The target, a thioesterase from an unclassified Nocardioides: MRPDRIASGFAVPAFDDVAALPELLRIEVPARFQDANGHMSATRYLTTSVAGVEEALDRLGIPRDWPTRAGLGVFTVDQHLHFLSEVTVGSTLTFHCRMLSRAERSGQLVGYLLDHDRRSICFVIEASFVHVRMDTRRAAVWPAIVATALDGWVAEHAALPWPVGTSPCLGGRATRGNG

The starting minibinder, 71 residues long: MIQKIHAYAQLKSGDLVEMHMIFDYKKDKDGNNYAIIKVKVIITDPDGNSKTKTGTVIASEKELKGLFLFN

This is the structural model for those sequences.
Amino acid sequence: MRPDRIASGFAVPAFDDVAALPELLRIEVPARFQDANGHMSATRYLTTSVAGVEEALDRLGIPRDWPTRAGLGVFTVDQHLHFLSEVTVGSTLTFHCRMLSRAERSGQLVGYLLDHDRRSICFVIEASFVHVRMDTRRAAVWPAIVATALDGWVAEHAALPWPVGTSPCLGGRATRGNG
Amino acid sequence: MIQKIHAYAQLKSGDLVEMHMIFDYKKDKDGNNYAIIKVKVIITDPDGNSKTKTGTVIASEKELKGLFLFN
């Protein structure tokens, strides 16, 4: 098995380490999420995790209605999706994230979908995102309040004792690109 | 606008599947949104041998709804 080849620099942290992060979403997998083989469909891993990311952004001062109320937005420009294990109907899932970095007009996060029934991390999303003005669709400098909140999460998460994206075994190159 | 989505899964056979998608969002003559999606699928067996398939899909706004994180 060579799962590390799929995502150079990628490593899956321990379930309990991730579970200690604030819970951004909790669901029991409803029957409507299953595919023909009786497991949660791949699309639902993504849409559930996006709902969790939206909650994280809302706590950071980026509400879901920002585009319509303020003309501002957050667009993902690069995503890496890791489907790690099957999820069955009725399983309890939670979503958690680490904010990895903030630049003047962008940021990076990693999100984890936890399956509490199997005690596994069933899905990981790595995302680079850009702050934009909706009228121009061009990158924009973060509002000061949001930048401060993002920096707070970045500092808090960087102080955690477990590595992300820069694992010594994997070299951490995924988070140290030229951007 | 360009968006990149990369997906990774390991099959029960031990094969590693990578799917790399590049979405190029455009407007048609009538102003309708669509995307040209370039897809590359790489399947690597446990011995490290890989097969690559590529394709291009054109998707309408209805088909794209739910993949955008912004509006």

The site centered on a target strand, Val74 to Phe83, and a nearby helical surface bearing Leu46, Val50, Val53 and Leu57. The binder's first strand paired with the target strand through backbone hydrogen bonds from Lys4, His6 and Tyr8, while its loop residue Leu69 reached the helix.

None of these binders was made or tested, and all structures and binding effects are predictions. Each trial applied swaps to the best binder so far, called the reference, initially the starting design.

Trial 1 combined H6N, Y8W and N71T. His6 had hydrogen-bonded to target Asp78, Tyr8 had lain against target Ile6, His80 and His82, and Asn71 had grazed target Pro67. Computed binding went down. Strand pairing survived and Thr71 met target Val74, but Asn6 bonded to His80 in place of Asp78, and Trp8 lost tyrosine's Ile6 contact and hydrogen bond to His80. These losses may have contributed, though no swap was isolated.

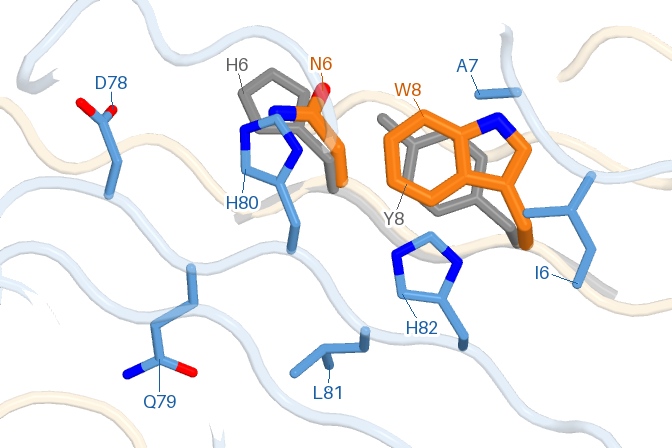
Y8W and H6N near target Asp78, His80 and His82, with old side chains gray, new ones orange and target residues blue. Only one of the repeated predictions is pictured each time, with dashes for its possible hydrogen bonds; the description keeps to bonds found in a majority of the models.

Trial 2 made Y8M, P46Y and G48F. Of the old residues, only Tyr8 had steadily touched the target, around His80 and His82. The variant scored far below the reference and could not be placed reliably. Replacing proline and glycine, which have unusual backbone preferences, may have disturbed the binder's fold.

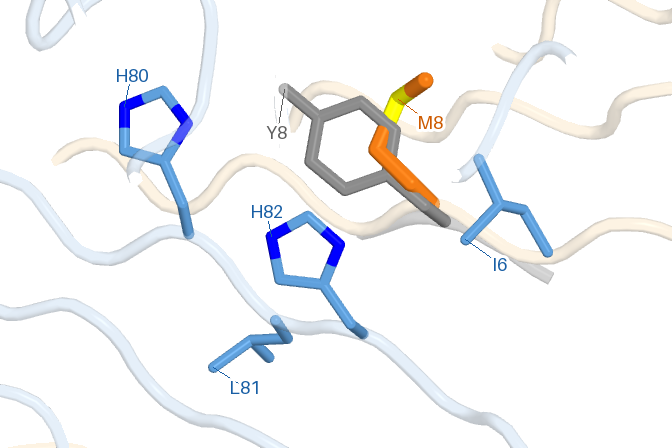
Y8M beside target Ile6, His80 and His82.

In trial 3, L67F changed a loop leucine with no steady target contact. Predicted binding was essentially unchanged, and the swap was not kept. Phe67 only brushed target Leu46, Thr76 and Gln79, apparently burying little of its ring.

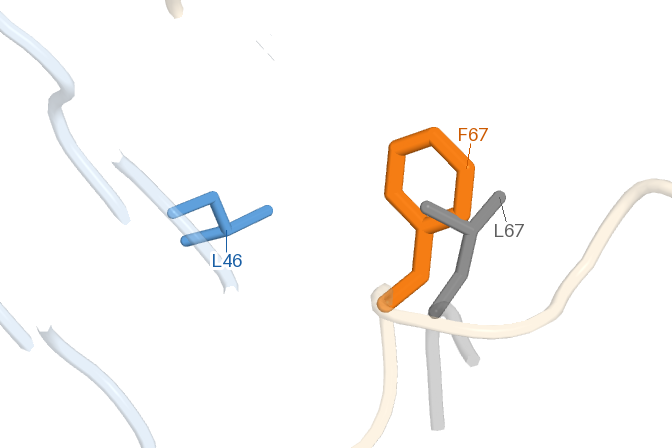
L67F beside target Leu46.

Trial 4 paired H6K with A7F. The His6 side chain had contacted target Asp78 and His80, while Ala7 had lightly touched target Leu81 and Phe83. The calculation strongly disfavored the pair and gave no dependable pose. Phenylalanine may have crowded the paired strands, or lysine may have replaced histidine poorly.

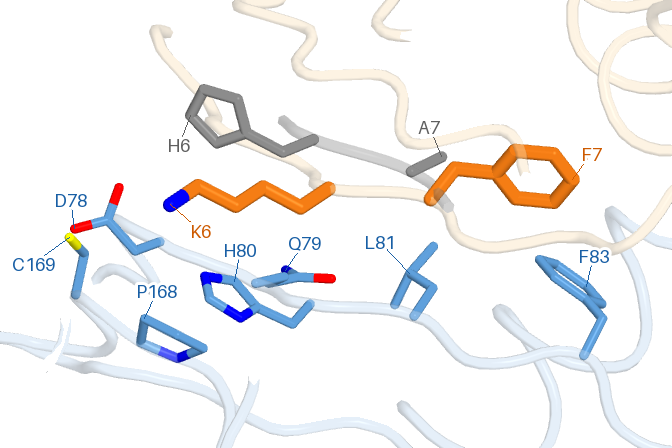
H6K and A7F near target Asp78, His80, Leu81 and Phe83.

Trial 5 joined I5S to A7F. Ile5 had rested against target Leu81, which Ala7 just reached. Computed binding fell sharply, leaving the complex uncertain. Serine would remove a hydrophobic contact, although its effect could not be separated from that of the added ring.

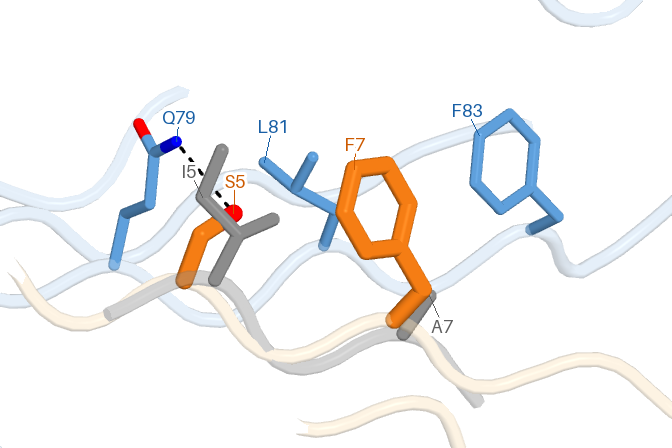
I5S and A7F near target Gln79, Leu81 and Phe83.

Trial 6 introduced Q3I, A7I and Y8I. Gln3 had hydrogen-bonded to target Thr76, Ala7 had skimmed target Leu81, and Tyr8 had bonded to target His80. The swaps were predicted to impair binding greatly, and no trustworthy pose emerged. Isoleucine suits strands, but its side chain cannot hydrogen-bond, which may have mattered here.

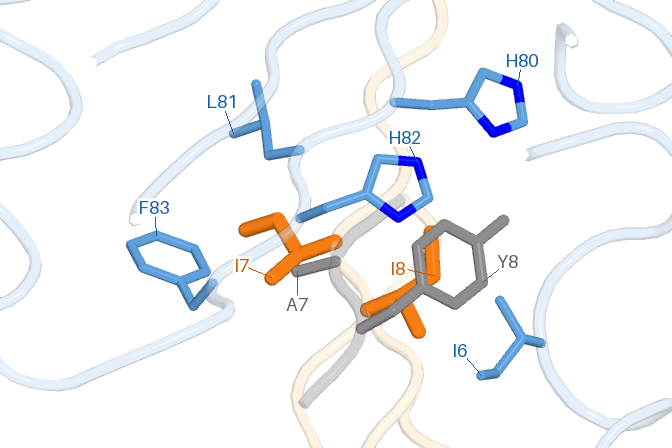
Y8I and A7I near target His80, Leu81, His82 and Phe83.

Trial 7 made A7N, L16I and L69A. Ala7 had sat near target Leu81, Leu16 against target Arg5, and Leu69 against target Val50 and Thr76. This design scored far below the reference, with no reliable placement. Both polarity at position 7 and lost bulk at 69 could have weakened hydrophobic packing.

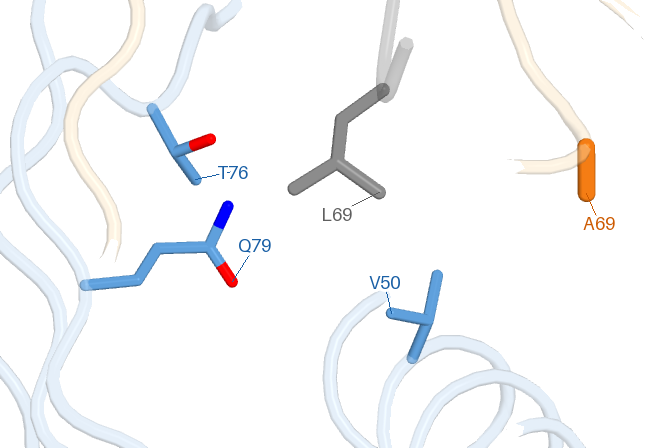
L69A laid onto the earlier design's pose, near target Val50, Thr76 and Gln79.

Trial 8 tested I5Q alone, replacing the isoleucine that lay against target Leu81. Computed binding dropped steeply, and the new contacts could not be assigned. Consistent with the serine variant, this suggested that position 5 needed a nonpolar side chain to cover Leu81.

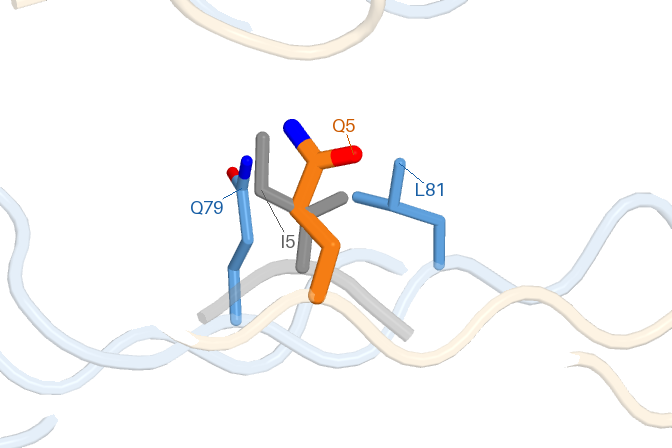
I5Q beside target Gln79 and Leu81.

In trial 9, A7G removed a methyl group that had grazed target Leu81 and Phe83. The modelled interface deteriorated. Gly7 retained only a faint contact with Leu81. Glycine probably cost some packing and made the strand more flexible.

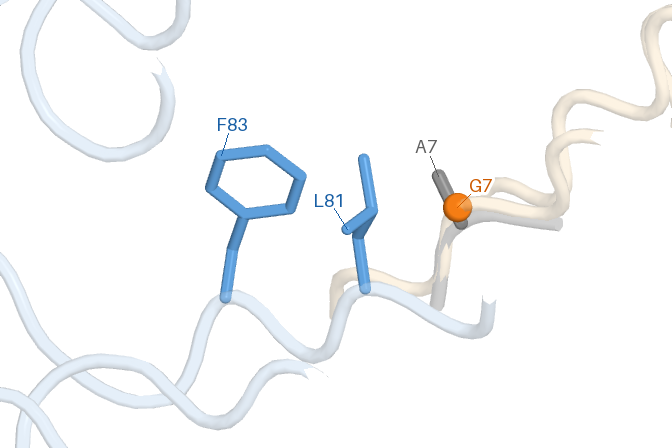
A7G beside target Leu81 and Phe83.

Trial 10 made L16F on the binder's second strand, where leucine had leaned on target Arg5. It scored about level with the reference and was not retained. The pose shifted, leaving Phe16 only just touching Arg5. Binder Gln3 gained packing against target Thr76 while binder Tyr8 lost target Ile6, perhaps an even trade.

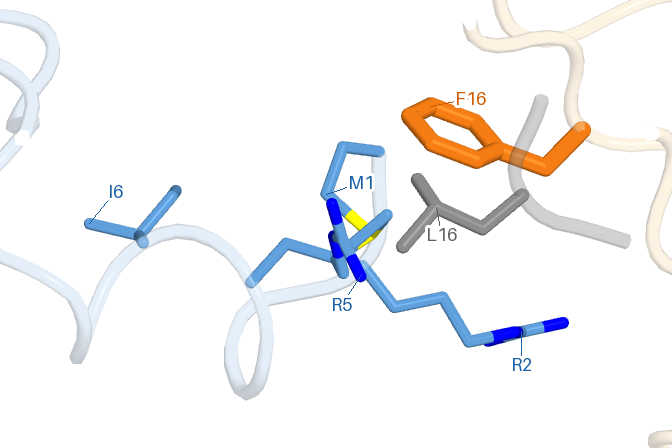
L16F near target Met1, Arg2, Arg5 and Ile6.

Trial 11 combined M1A and L69V. Binder Met1 had covered target Phe75, and Leu69 had met target Val50 and Thr76. The calculation disfavored the pair. Ala1 made no steady contact, while Val69 touched target Val50 and Val53 but no longer Thr76. Shorter side chains probably buried less surface.

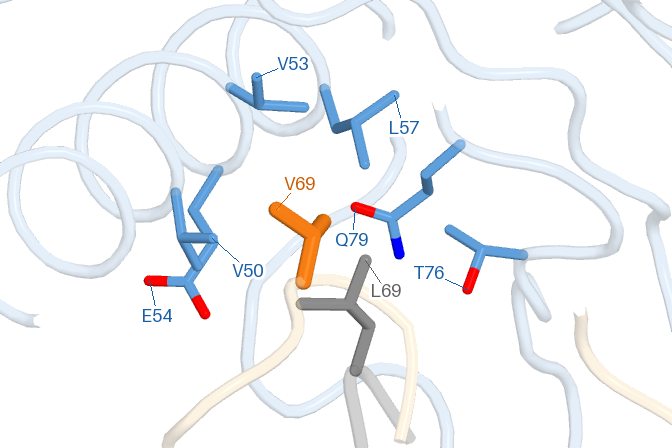
L69V near target Val50, Val53 and Thr76.

Trial 12 brought together Q3K, A9S and F70L. Gln3 had bonded to target Thr76, Ala9 had brushed target Phe83, and Phe70 had skimmed target Val74 and Phe75. Computed binding went far down, with no convincing pose. Losing glutamine's hydrogen bonds was one possible cause.

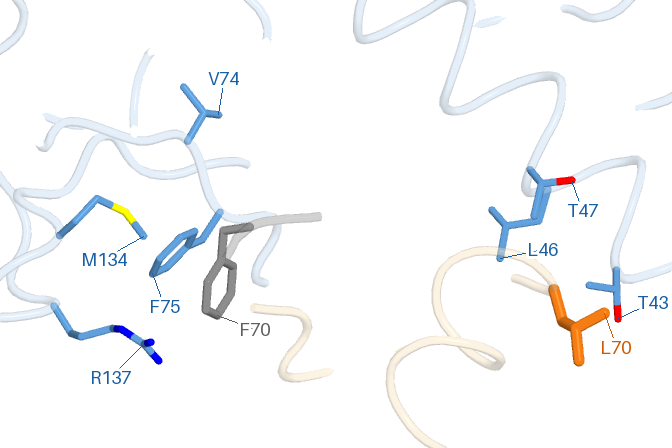
F70L laid onto the earlier design's pose, near target Leu46, Val74 and Phe75.

Trial 13 made E63Q at a loop position lacking steady target contact. The swap was predicted to improve binding, and this design became the reference. Gln63 made no steady contact either, but the pose shifted. Binder Leu67 now packed against target Leu46 and formed a backbone hydrogen bond to target Gln79, binder Phe68 met target Thr76, and binder Gln3 lost its bond to the Thr76 side chain. Removing the charge may have let the loop settle differently, an indirect effect that the contacts did not establish.

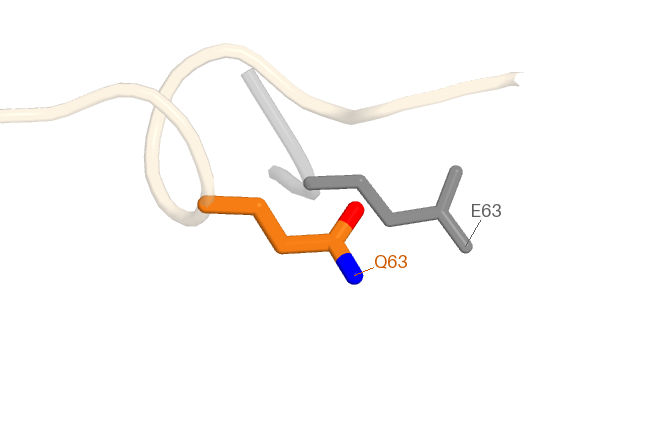
E63Q, with no target residue close enough to be drawn.

Trial 14 applied K4H to this reference. Lys4 had paired through its backbone with target Val77 and Gln79 and lain against target Asp78. The modelled interface deteriorated badly. His4 kept those contacts, but the pose moved. Binder Met1 and Gln3 gained contacts, whereas binder Phe68 left target Thr76 and Gln79, and binder Leu69 lost its backbone bond to Thr76. The loosened loop may explain the decline.

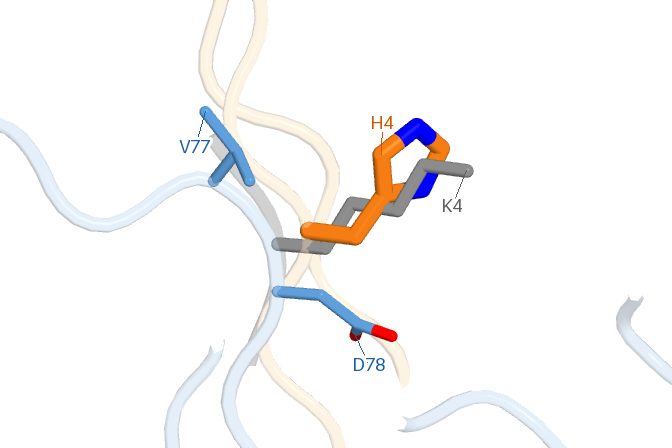
K4H beside target Val77 and Asp78.

Trial 15 paired K4R with Y8N. Lys4 had touched target Asp78, and Tyr8 target Ile6, His80 and His82. Computed binding went up, and both swaps joined E63Q in the reference. Arg4 preserved lysine's contacts. Asn8 kept the strand pairing and hydrogen-bonded to His82 instead of His80, while binder Leu69 gained target Phe129. Arginine plausibly suited the acidic Asp78, but neither swap could be credited alone.

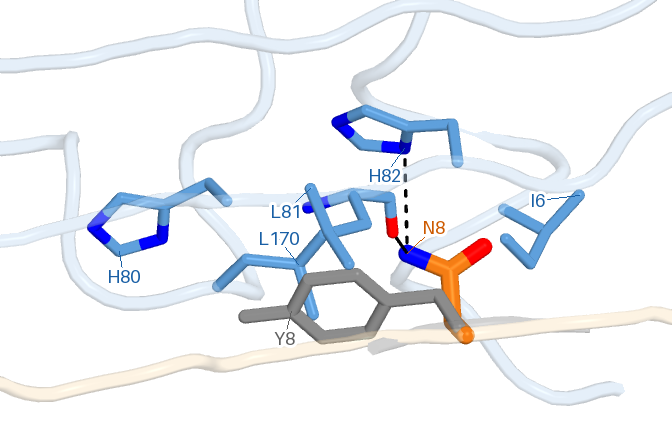
Y8N near target Ile6, His80 and His82.

Trial 16 revisited L67F, now that Leu67 lay against target Leu46 and bonded through its backbone to target Gln79. The variant scored far below the reference. Phe67 kept both contacts, but binder Leu69 lost target Phe129 and binder Leu16 lost target Ile6. A ring tolerated in the loosely engaged loop of trial 3 may have been too bulky once that loop sat closer.

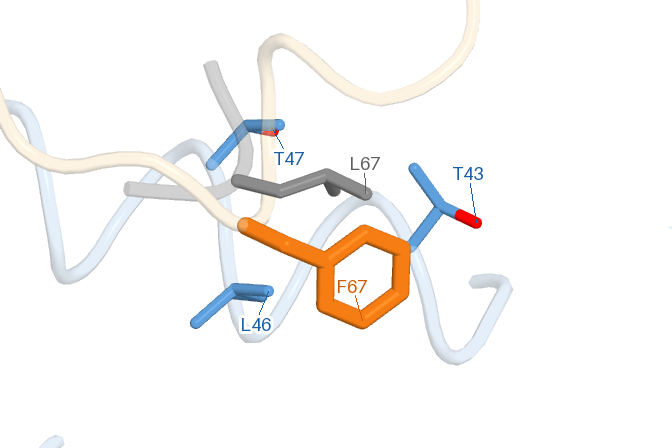
L67F near target Thr43, Leu46 and Thr47.

Trial 17 combined N8Y, I22K and K62D. Asn8 had contacted target Ile6 and His82, while Ile22 and Lys62 had no steady target partners. The calculation favored the set, making it the reference. Tyr8 kept the strand pairing and packing against His82, without asparagine's side-chain hydrogen bond or Ile6 contact. Lys22 and Asp62 made no steady contacts, and binder Arg4 lost its packing against target Asp78. The contacts did not explain the gain.

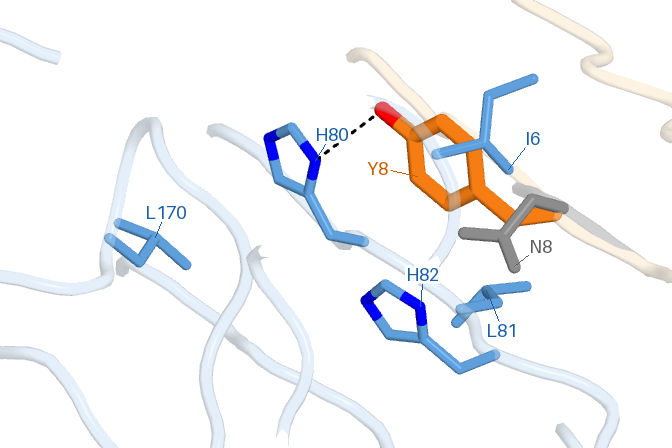
N8Y near target Ile6, His80 and His82.

The best design overall carried K4R, I22K, K62D and E63Q: MIQRIHAYAQLKSGDLVEMHMKFDYKKDKDGNNYAIIKVKVIITDPDGNSKTKTGTVIASEDQLKGLFLFN

It scored far above the starting design, and its interface was predicted with confidence.

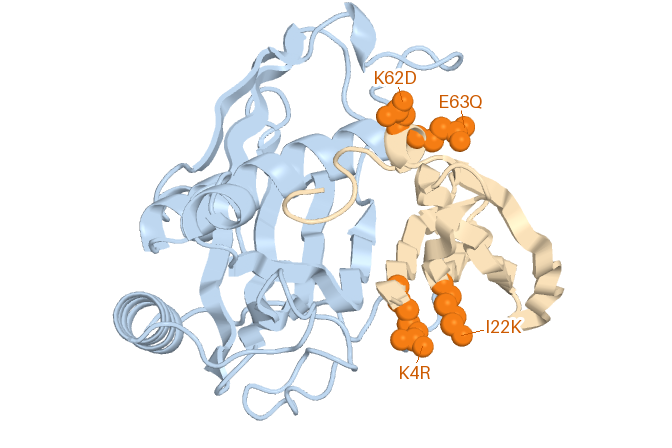
The whole final complex, with the target pale blue, the binder pale orange and side chains that differ from the start as orange spheres.

The predictions favored a binder whose positions 4, 6 and 8 paired through the backbone with target Val77, Gln79, Leu81 and Phe83. Along that strand, they preferred arginine or lysine at 4, and hydrophobic isoleucine at 5 and small alanine at 7 against Leu81. Either tyrosine or asparagine served at 8 beside target His82. The best design also kept Met1 on target Phe75, Gln3 bonded to the backbone of target Thr76 and His6 on target His80, and its Lys12 formed a salt bridge with target Glu86, although none of these was tested alone.

The predictions also favored a closely seated hydrophobic loop. Binder Leu67 met target Leu46, Phe68 met target Thr76 and Gln79, Leu69 reached target Val53, Leu57 and Phe129, and Phe70 lay among target Glu54, Leu57, Ile62, Arg64 and Val74. Neutral glutamine at binder position 63 appeared to support this seating indirectly. The binder changes to avoid, by these calculations, were histidine at 4, a polar residue at 5, glycine at 7 and phenylalanine at 67 in the seated loop. Larger residues at 7 and smaller ones at 69 were also disfavored, though they were tried only alongside other swaps.